A phenylalanine sits among the β-strands of the clostridial ribosomal processing cysteine protease Prp, within reach of a nanobody's first binding loop. It belongs to a site that mixes nonpolar side chains with glutamates, lysines and arginines, and that extends to the target's C-terminal tail.

Target sequence: MIKVEFFVDAGDNIRGFSIKGHAEYAEYGRDIVCAAVSAVSQTAVIGLQKLLGKKPEVFQEKGKLVCMLPKDLDGEERKIGEVVFKTMYYGLEAIKNEYEGYLSLIWRRCES

Starting nanobody sequence: EVQLVESGGGLVQAGGSLRLSCVASGITLENDLLAWYRQPPGNERDWVATILDDYISYADSVKGRFTVSRDNAKNTLYLQMNSLEPEDTATYYCWDNWDDIWGQGTLVTVSS

Folding the sequences together gives this model.
């Protein structure tokens, strides 16, 4: 199962995410669930890197991706980050609904 | 076998200090997203602090009083708590995002 956690602040604004694990829908190299999640999440990271003046903090290892927005974003950049993360969430939600039991989406208070 | 073990809790008078430790085994904490949470008696678990490499964030209620850090050589996460107040009374838990594991908790009691 792939676990996706969205990290929210006190106002329920998304400030980051983590993705870990494997869907185990098919063998490595043929897993369309893993490929779909990777495409959606990597697109979100690329969007943040290109659209924000300050770069997000990103860590990536085999089977793990963590992305956190910079702390000092202004109001416009915070809105850009929120739109990117909401788009990512809706895309992952669609994948979860199609492949129930291979992907989980949760929210966690982990920011101020 | 992956395990987090908190220690350093105890009874302290208001205005005092404590340092909590969270020792990991079976995993390396370096480059992991780590957090401290606390659960006041009869309440839900609240977020306290997050650390991801040089990215550090604190709940407003502890800013300026608490400091999170890690020692990669000892595979240990720390929470330095200064200027303690009775409302800081709680069981404190460390959390590792990578393995989605929690420690057993360590009780901090701040007396007036």
């Amino acid at each position: 199962m792939i676990k996706v956690e969205f990290f929210v602040d006190a106002g329920d604004n998304i400030r980051g995410f983590s993705i870990k694990g494997h869907a185990e829908y098919a063998e490595y190299g043929r897993d369309i669930v893993c490929a779909a999640v990777s495409a959606v999440s990597q697109t979100a990271v690329i969007g943040l890197q290109k659209l924000l003046g300050k770069k997000p903090e990103v860590f990536q290892e085999k089977g793990k991706l963590v992305c956190m927005l910079p702390k000092d974003l202004d109001g416009e950049e915070r809105k850009i980050g929120e739109v990117v993360f909401k788009t990512m969430y809706y895309g992952l939600e669609a994948i979860k609904n199609e492949y129930e039991g291979y992907l989980s989406l949760i929210w966690r208070r982990c920011e101020s | 076998e992956v395990q987090l073990v908190e220690s350093g809790g105890g009874l302290v008078q208001a205005g005092g200090s404590l340092r909590l430790s969270c020792v990991a085994s079976g995993i390396t904490l370096e480059n992991d997203l780590l957090a401290w949470y606390r659960q006041p008696p009869g309440n839900e678990r609240d977020w306290v602090a997050t650390i991801l490499d040089d990215y550090i964030s604190y709940a407003d209620s502890v800013k300026g009083r608490f400091t999170v850090s890690r020692d990669n050589a000892k595979n240990t996460l720390y929470l330095q708590m200064n200027s303690l107040e009775p409302e800081d009374t709680a069981t404190y838990y460390c959390w590792d995002n990578w393995d989605d594991i929690w420690g057993q908790g360590t009780l901090v009691t701040v007396s007036s």

Residues are numbered sequentially along each chain, without an antibody numbering scheme. The phenylalanine is target Phe59, and it initially meets binder Asn31. The binder's Leu33, Leu52 and Trp95 between them cover target Phe7, Val66 and Met68, while its framework residues Tyr37 and Trp47 lie along the tail.

All structures and changes in binding described here are computed estimates that no experiment has tested. Each trial mutates the parent sequence, the best nanobody so far, and is compared with it.

## Trial 1: Position 100

D100T makes the modelled interaction weaker. Binder Asp100, in CDR3, forms salt bridges with target Lys3 and Arg108, although it also lies near the like charge of target Glu5. The threonine variant cannot be placed reliably, so loss of those bridges is only a possible explanation. The parent sequence keeps its aspartate.

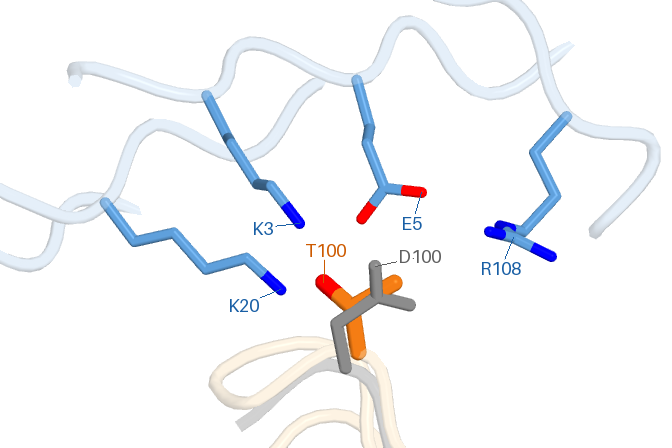
D100T is overlaid on the parent's pose, with the old side chain in gray, the new one in orange, and target Lys3, Glu5, Lys20 and Arg108 in blue. Each close-up shows one of several predicted models, with close polar atoms joined by dashes; the discussion ignores those that don't recur across predictions.

## Trial 2: Positions 52, 54 and 98

With L52F/D54A/W98F, the modelled interaction gets stronger. Binder Leu52 touches target Glu57 and Val66, and phenylalanine extends that contact to Val58, Phe59 and Met68. Binder Trp98 rests against target Lys64, whereas the smaller Phe98 also reaches Phe59 and Val66. Binder position 54 only grazes target Glu57 before and after.

Fuller coverage of the nonpolar strand surface is a plausible cause, though no single mutation can take the credit. All three enter the parent sequence.

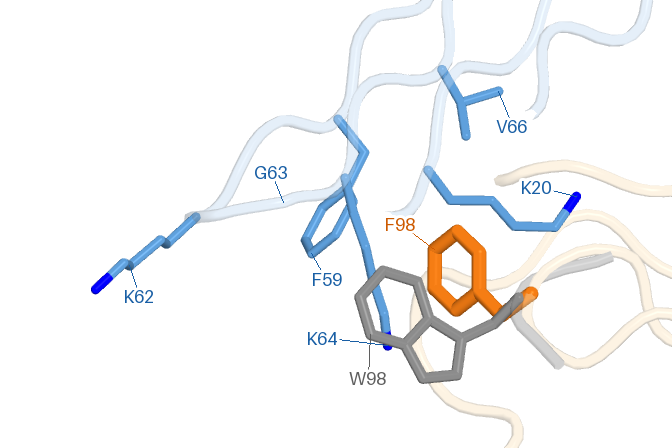
W98F is shown with target residues including Phe59, Lys64 and Val66.

## Trial 3: Position 100 in a new background

Applied to the new parent sequence, D100T strengthens the modelled interaction. The binder gives up its salt bridges to target Lys3 and Arg108, and Thr100 only brushes target Glu5 and Lys20. Relief of repulsion from Glu5 may now outweigh the lost bridges, but the contacts do not explain the reversal from trial 1. A mutation's effect can depend on the rest of the sequence. Thr100 is carried forward.

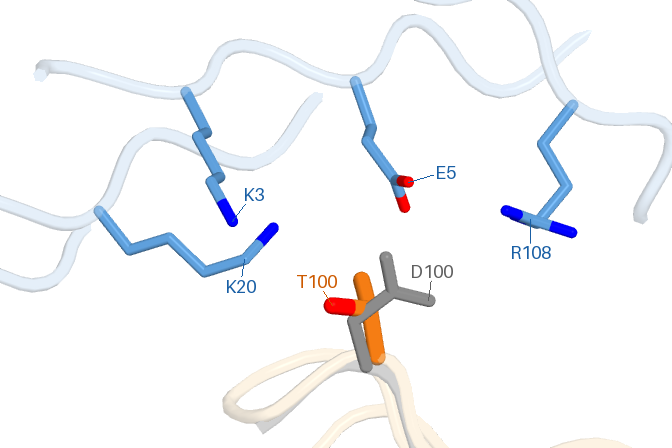
D100T appears beside target Lys3, Glu5, Lys20 and Arg108.

## Trial 4: Position 95

W95D leaves the modelled interaction much weaker. The broad ring of binder Trp95 lies against target Glu5, Phe7 and Arg108, and with aspartate there is no dependable binding pose. A short carboxylate probably fails to cover Phe7 and may be repelled by Glu5, even with an arginine nearby. Tryptophan stays.

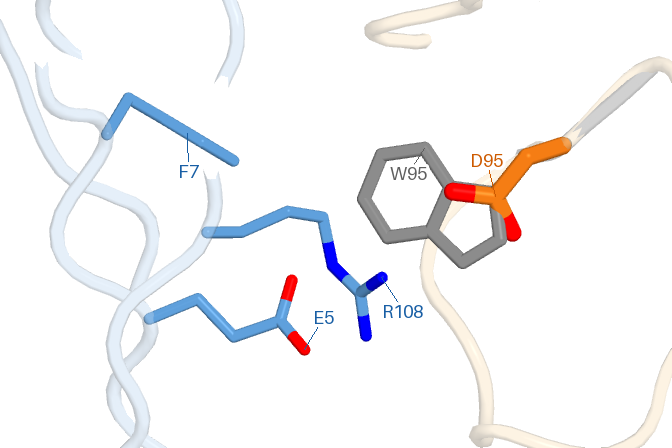
W95D is overlaid on the parent's pose beside target Glu5, Phe7 and Arg108.

## Trial 5: Position 57

After S57M, the modelled interaction is far weaker. Binder Ser57, in CDR2, sits against target loop residue Lys71. The variant's placement is uncertain, but one reading is that the long methionine does not fit a small, polar space. Serine is retained.

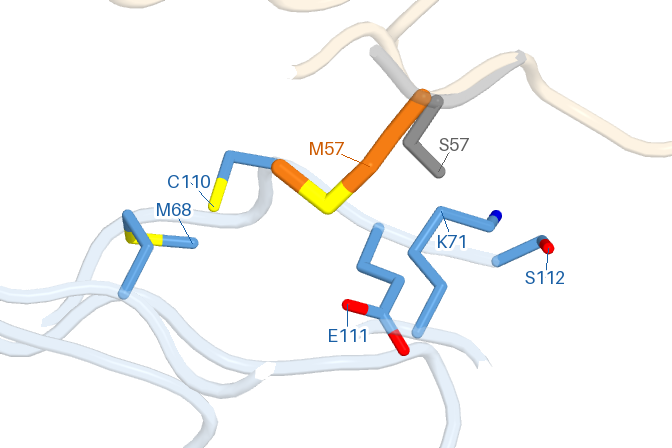
S57M is drawn on the parent's pose near target Met68, Lys71 and Glu111.

## Trial 6: Position 31

N31R greatly weakens the modelled interaction. In CDR1, the compact, neutral amide of binder Asn31 rests on target Phe59. Arginine can interact well with aromatic rings, yet here it yields no convincing complex, perhaps because of its length or charge. The mutation is dropped.

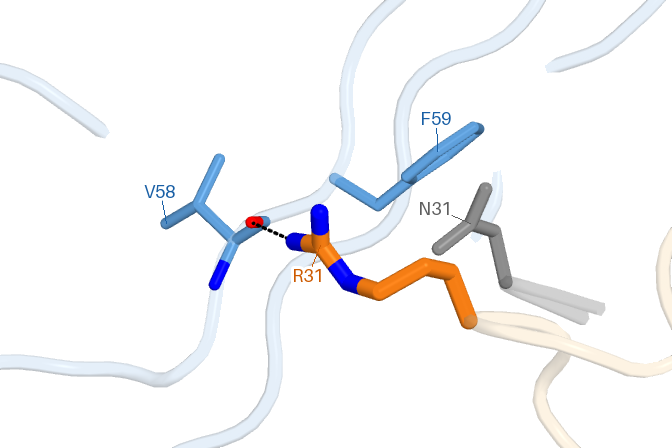
N31R is shown with target Val58 and Phe59.

## Trial 7: Positions 52, 53 and 57

The combination F52R/D53G/S57D gives a much weaker modelled interaction. It puts a charge where binder Phe52 covers the nonpolar strand surface, removes binder Asp53 from beside target Glu57, and makes the contact with target Lys71 acidic. No reliable pose emerges. Burying arginine could be costly, and glycine could loosen the loop, but these effects cannot be separated. The parent sequence stands.

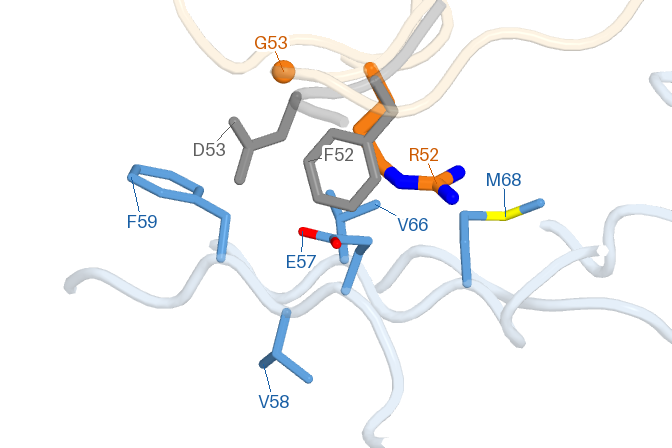
F52R and D53G are overlaid on the parent's pose near target Glu57, Phe59, Val66 and Met68.

## Trial 8: Serine at position 100

With T100S, the modelled interaction becomes far weaker. Binder Thr100 hardly touches the target, whereas serine hydrogen bonds to target Lys3 and Lys20. Elsewhere, binder Tyr37 gains contact with target Arg108 and binder Asn97 bonds to target Glu5, while binder Phe52 loses target Val58. These mostly added contacts do not explain so large a decline. Threonine remains.

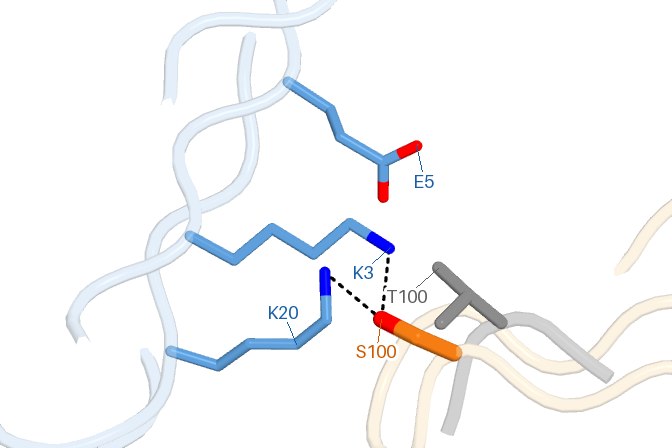
T100S appears with target Lys3, Glu5 and Lys20.

## Trial 9: Positions 31, 52 and 53

N31D/F52Y/D53F weakens the modelled interaction sharply. Binder Asn31 and Phe52 both touch target Phe59, and their replacements add a charge and a hydroxyl. A bulky ring also replaces binder Asp53 near target Glu57. Extra polarity against the nonpolar surface may be unfavorable, but without a trustworthy pose the cause remains open. None of the three is kept.

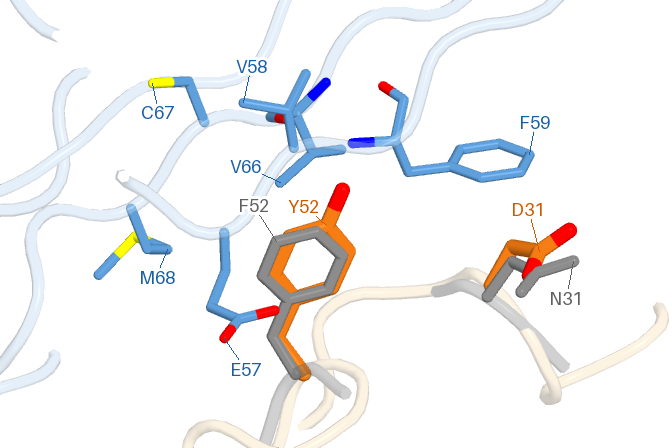
F52Y and N31D are drawn on the parent's pose near target Glu57, Phe59, Val66 and Met68.

## Trial 10: Position 53

D53N makes the modelled interaction stronger. Binder Asp53 holds a negative charge close to target Glu57, while asparagine, similar in size but neutral, settles against that glutamate. Binder Tyr55 also gains packing against target Glu111. Removing repulsion while preserving shape is the likely benefit, and Asn53 joins the parent sequence.

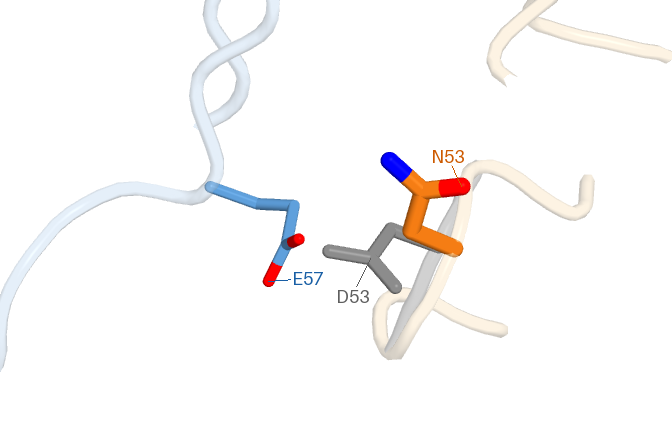
D53N is shown beside target Glu57.

## Trial 11: Position 52

F52W produces a much weaker modelled interaction. Tryptophan touches the same target residues as phenylalanine: Glu57, Val58, Phe59, Val66 and Met68. Around it, however, binder Leu33, Asn53 and Ser57 lose their packing on target Val66, Glu57 and Lys71, respectively. The larger ring may displace its neighbors, at a cost that new hydrogen bonds to target Lys71 and Glu111 do not repay. Phenylalanine stays.

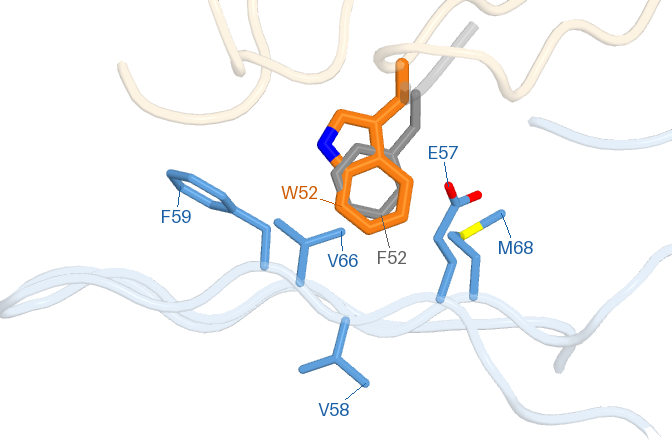
F52W appears among target Glu57, Val58, Phe59, Val66 and Met68.

## Trial 12: Position 33

When L33E is introduced, the modelled interaction gets far weaker. Binder Leu33 nestles against target Phe7, Val66 and Met68, all nonpolar. The glutamate variant has no well-defined pose, plausibly because its carboxylate would have to shed water without finding a polar partner. Leucine is kept.

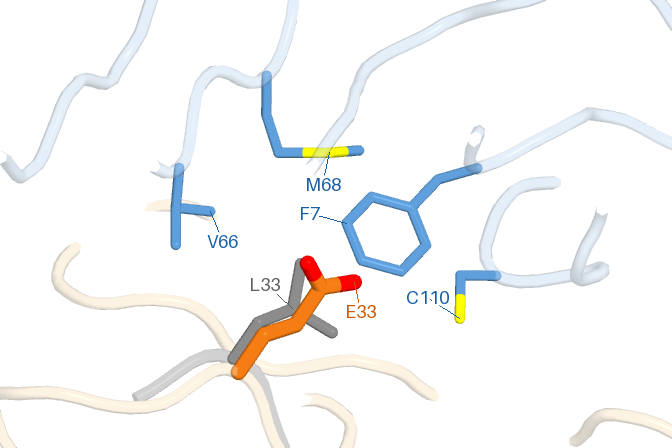
L33E is overlaid on the parent's pose with target Phe7, Val66, Met68 and Cys110.

## Trial 13: Position 55

Y55N weakens the modelled interaction. Binder Tyr55 lies against target Met68, Lys71 and Glu111 and hydrogen bonds to the last. Asparagine instead bonds to the backbone of target Leu69. Hydrogen bonds appear elsewhere, to target Lys71 and Lys20, but binder Phe52 loses target Val58. The new bonds apparently cannot replace the broad contact of the ring, and tyrosine remains.

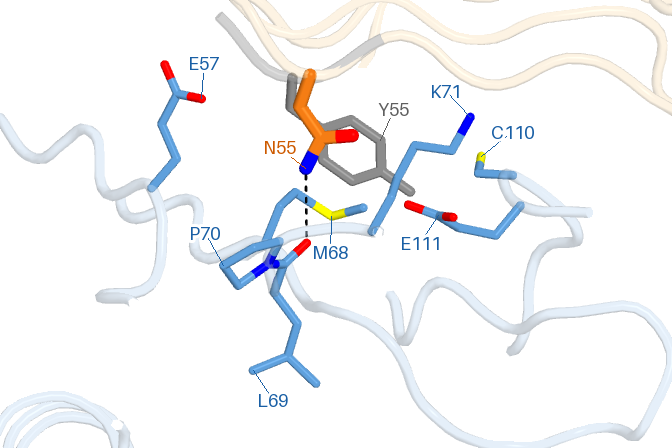
Y55N is shown with target residues including Met68, Leu69, Lys71 and Glu111.

## Trial 14: Positions 55, 57 and 97

With Y55I/S57N/N97T, the modelled interaction is much weaker. Binder Ile55 touches target Glu57 and Met68 but lacks tyrosine's contacts with Lys71 and Glu111. Binder position 57 shifts from target Lys71 to Glu111. In CDR3, binder Asn97 touches target Phe7 and hydrogen bonds to Ser18 and Lys20, whereas threonine bonds to Glu5 and Ser18.

Losing these contacts with the target lysines may contribute, although the mutations are not tested separately. The parent sequence is unchanged.

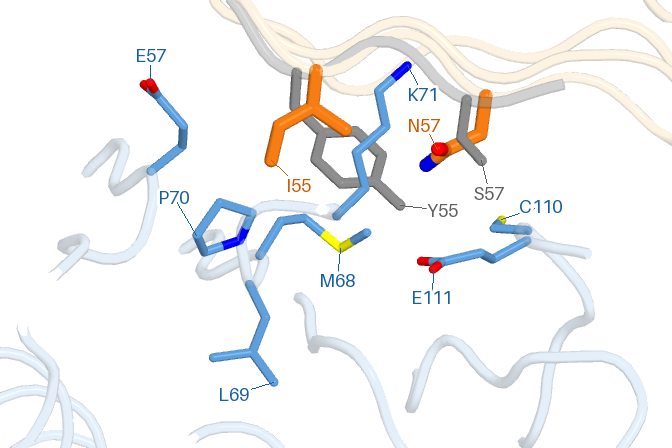
Y55I and S57N appear near target Glu57, Met68, Lys71 and Glu111.

## Trial 15: Positions 57, 98 and 100

S57D/F98E/T100D makes the modelled interaction far weaker. Each new acid finds a salt bridge: binder Asp57 with target Lys71, Glu98 with target Lys64, and Asp100 with target Lys3 and Arg108. However, the first two also approach target Glu111 and Glu61, respectively. The ring contacts with target Phe59 and Val66 at position 98 disappear, and binder Trp95 loses target Phe7. Repulsion and lost packing probably outweigh the bridges, and the set is discarded.

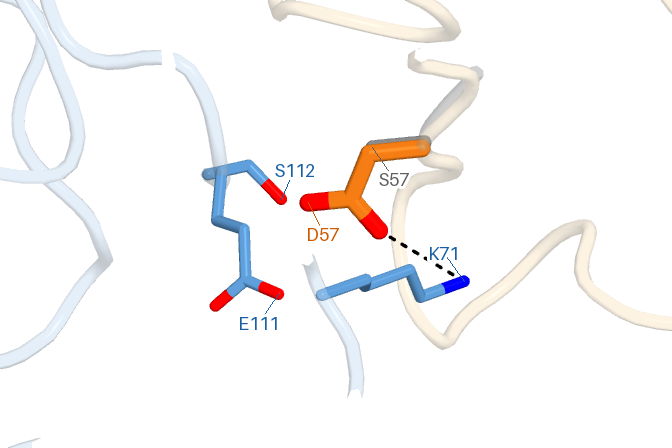
S57D is shown with target Lys71, Glu111 and Ser112.

## Trial 16: Position 98

On its own, F98E gives a weaker modelled interaction. Binder Glu98 forms a salt bridge with target Lys64 and a backbone hydrogen bond to target Lys20, but it lies near target Glu61 and gives up Phe59 and Val66. Binder Asn97 also loses its packing on target Phe7. This suggests that nonpolar coverage is worth more here than a charge pair, and Phe98 stays. The steeper decline in trial 15 implies an added cost from the two aspartates taken together.

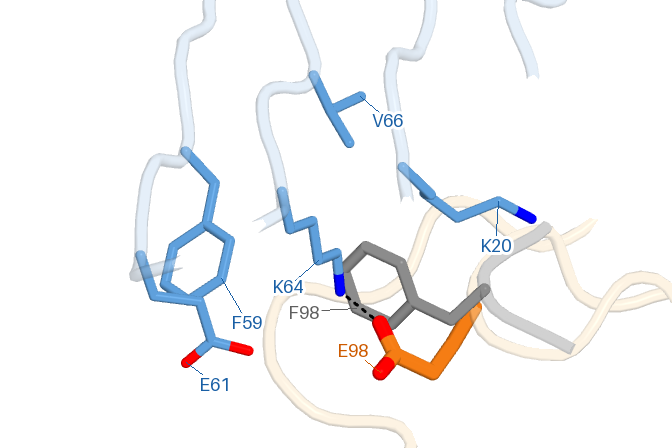
F98E appears among target Lys20, Phe59, Glu61, Lys64 and Val66.

## Trial 17: Positions 54, 55 and 56

After A54D/Y55K/I56V, the modelled interaction is much weaker. Binder Ala54 and Ile56 make only glancing contact with target Glu57 and Lys71, respectively, while binder Tyr55 spans target Met68, Lys71 and Glu111. The variant cannot be positioned with confidence. Loss of the ring and new like charges near Glu57 and Lys71 are possible causes. None of these mutations is adopted.

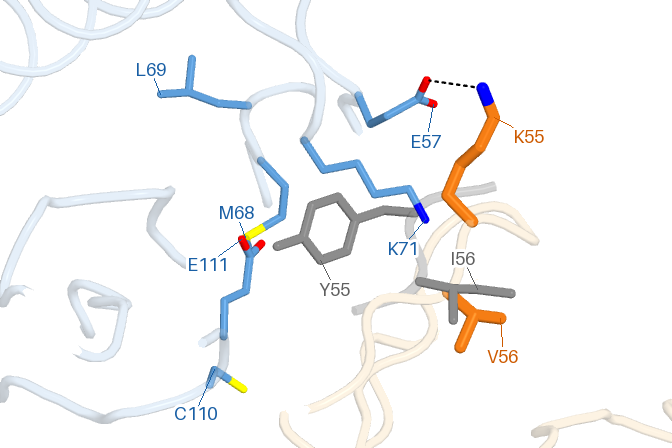
Y55K and I56V are overlaid on the parent's pose near target Met68, Lys71 and Glu111.

## The final design and what the target favors

The best design carries L52F/D53N/D54A/W98F/D100T. Its modelled interaction is much stronger than that of the starting nanobody, and its interface is predicted with confidence.

Final sequence: EVQLVESGGGLVQAGGSLRLSCVASGITLENDLLAWYRQPPGNERDWVATIFNAYISYADSVKGRFTVSRDNAKNTLYLQMNSLEPEDTATYYCWDNFDTIWGQGTLVTVSS

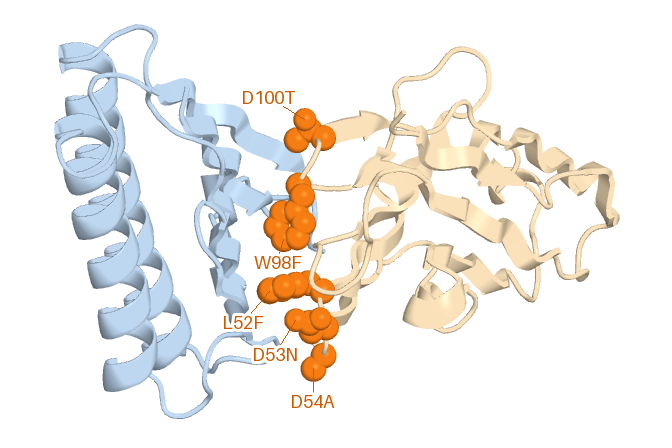
The final complex shows the target in pale blue and the binder in pale orange, with side chains that differ from the start as orange spheres.

The predictions favor a binder that covers the target's Phe7, Phe59, Val66 and Met68 with well-fitted nonpolar side chains: leucine at binder position 33, phenylalanine at 52 and 98, and tryptophan at 95. Binder Tyr55 extends this surface with a ring that can also hydrogen bond to target Glu111. Binder Tyr37, Trp47 and Thr50 hold the target's tail, though no trial varies them.

Around this core, the models prefer compact, neutral binder residues: Asn31 on target Phe59, Asn53 against target Glu57, Ser57 beside target Lys71, and Asn97 bonded to target Ser18 and Lys20. Threonine is favored at binder position 100, but only once L52F/D54A/W98F is present.

The predictions argue against charges on the nonpolar surface, an acid at binder position 53, and bulkier replacements at 31, 52 or 57. They also discourage trading aromatic packing for salt bridges or hydrogen bonds, since on this site a charge that attracts one target residue can readily repel another.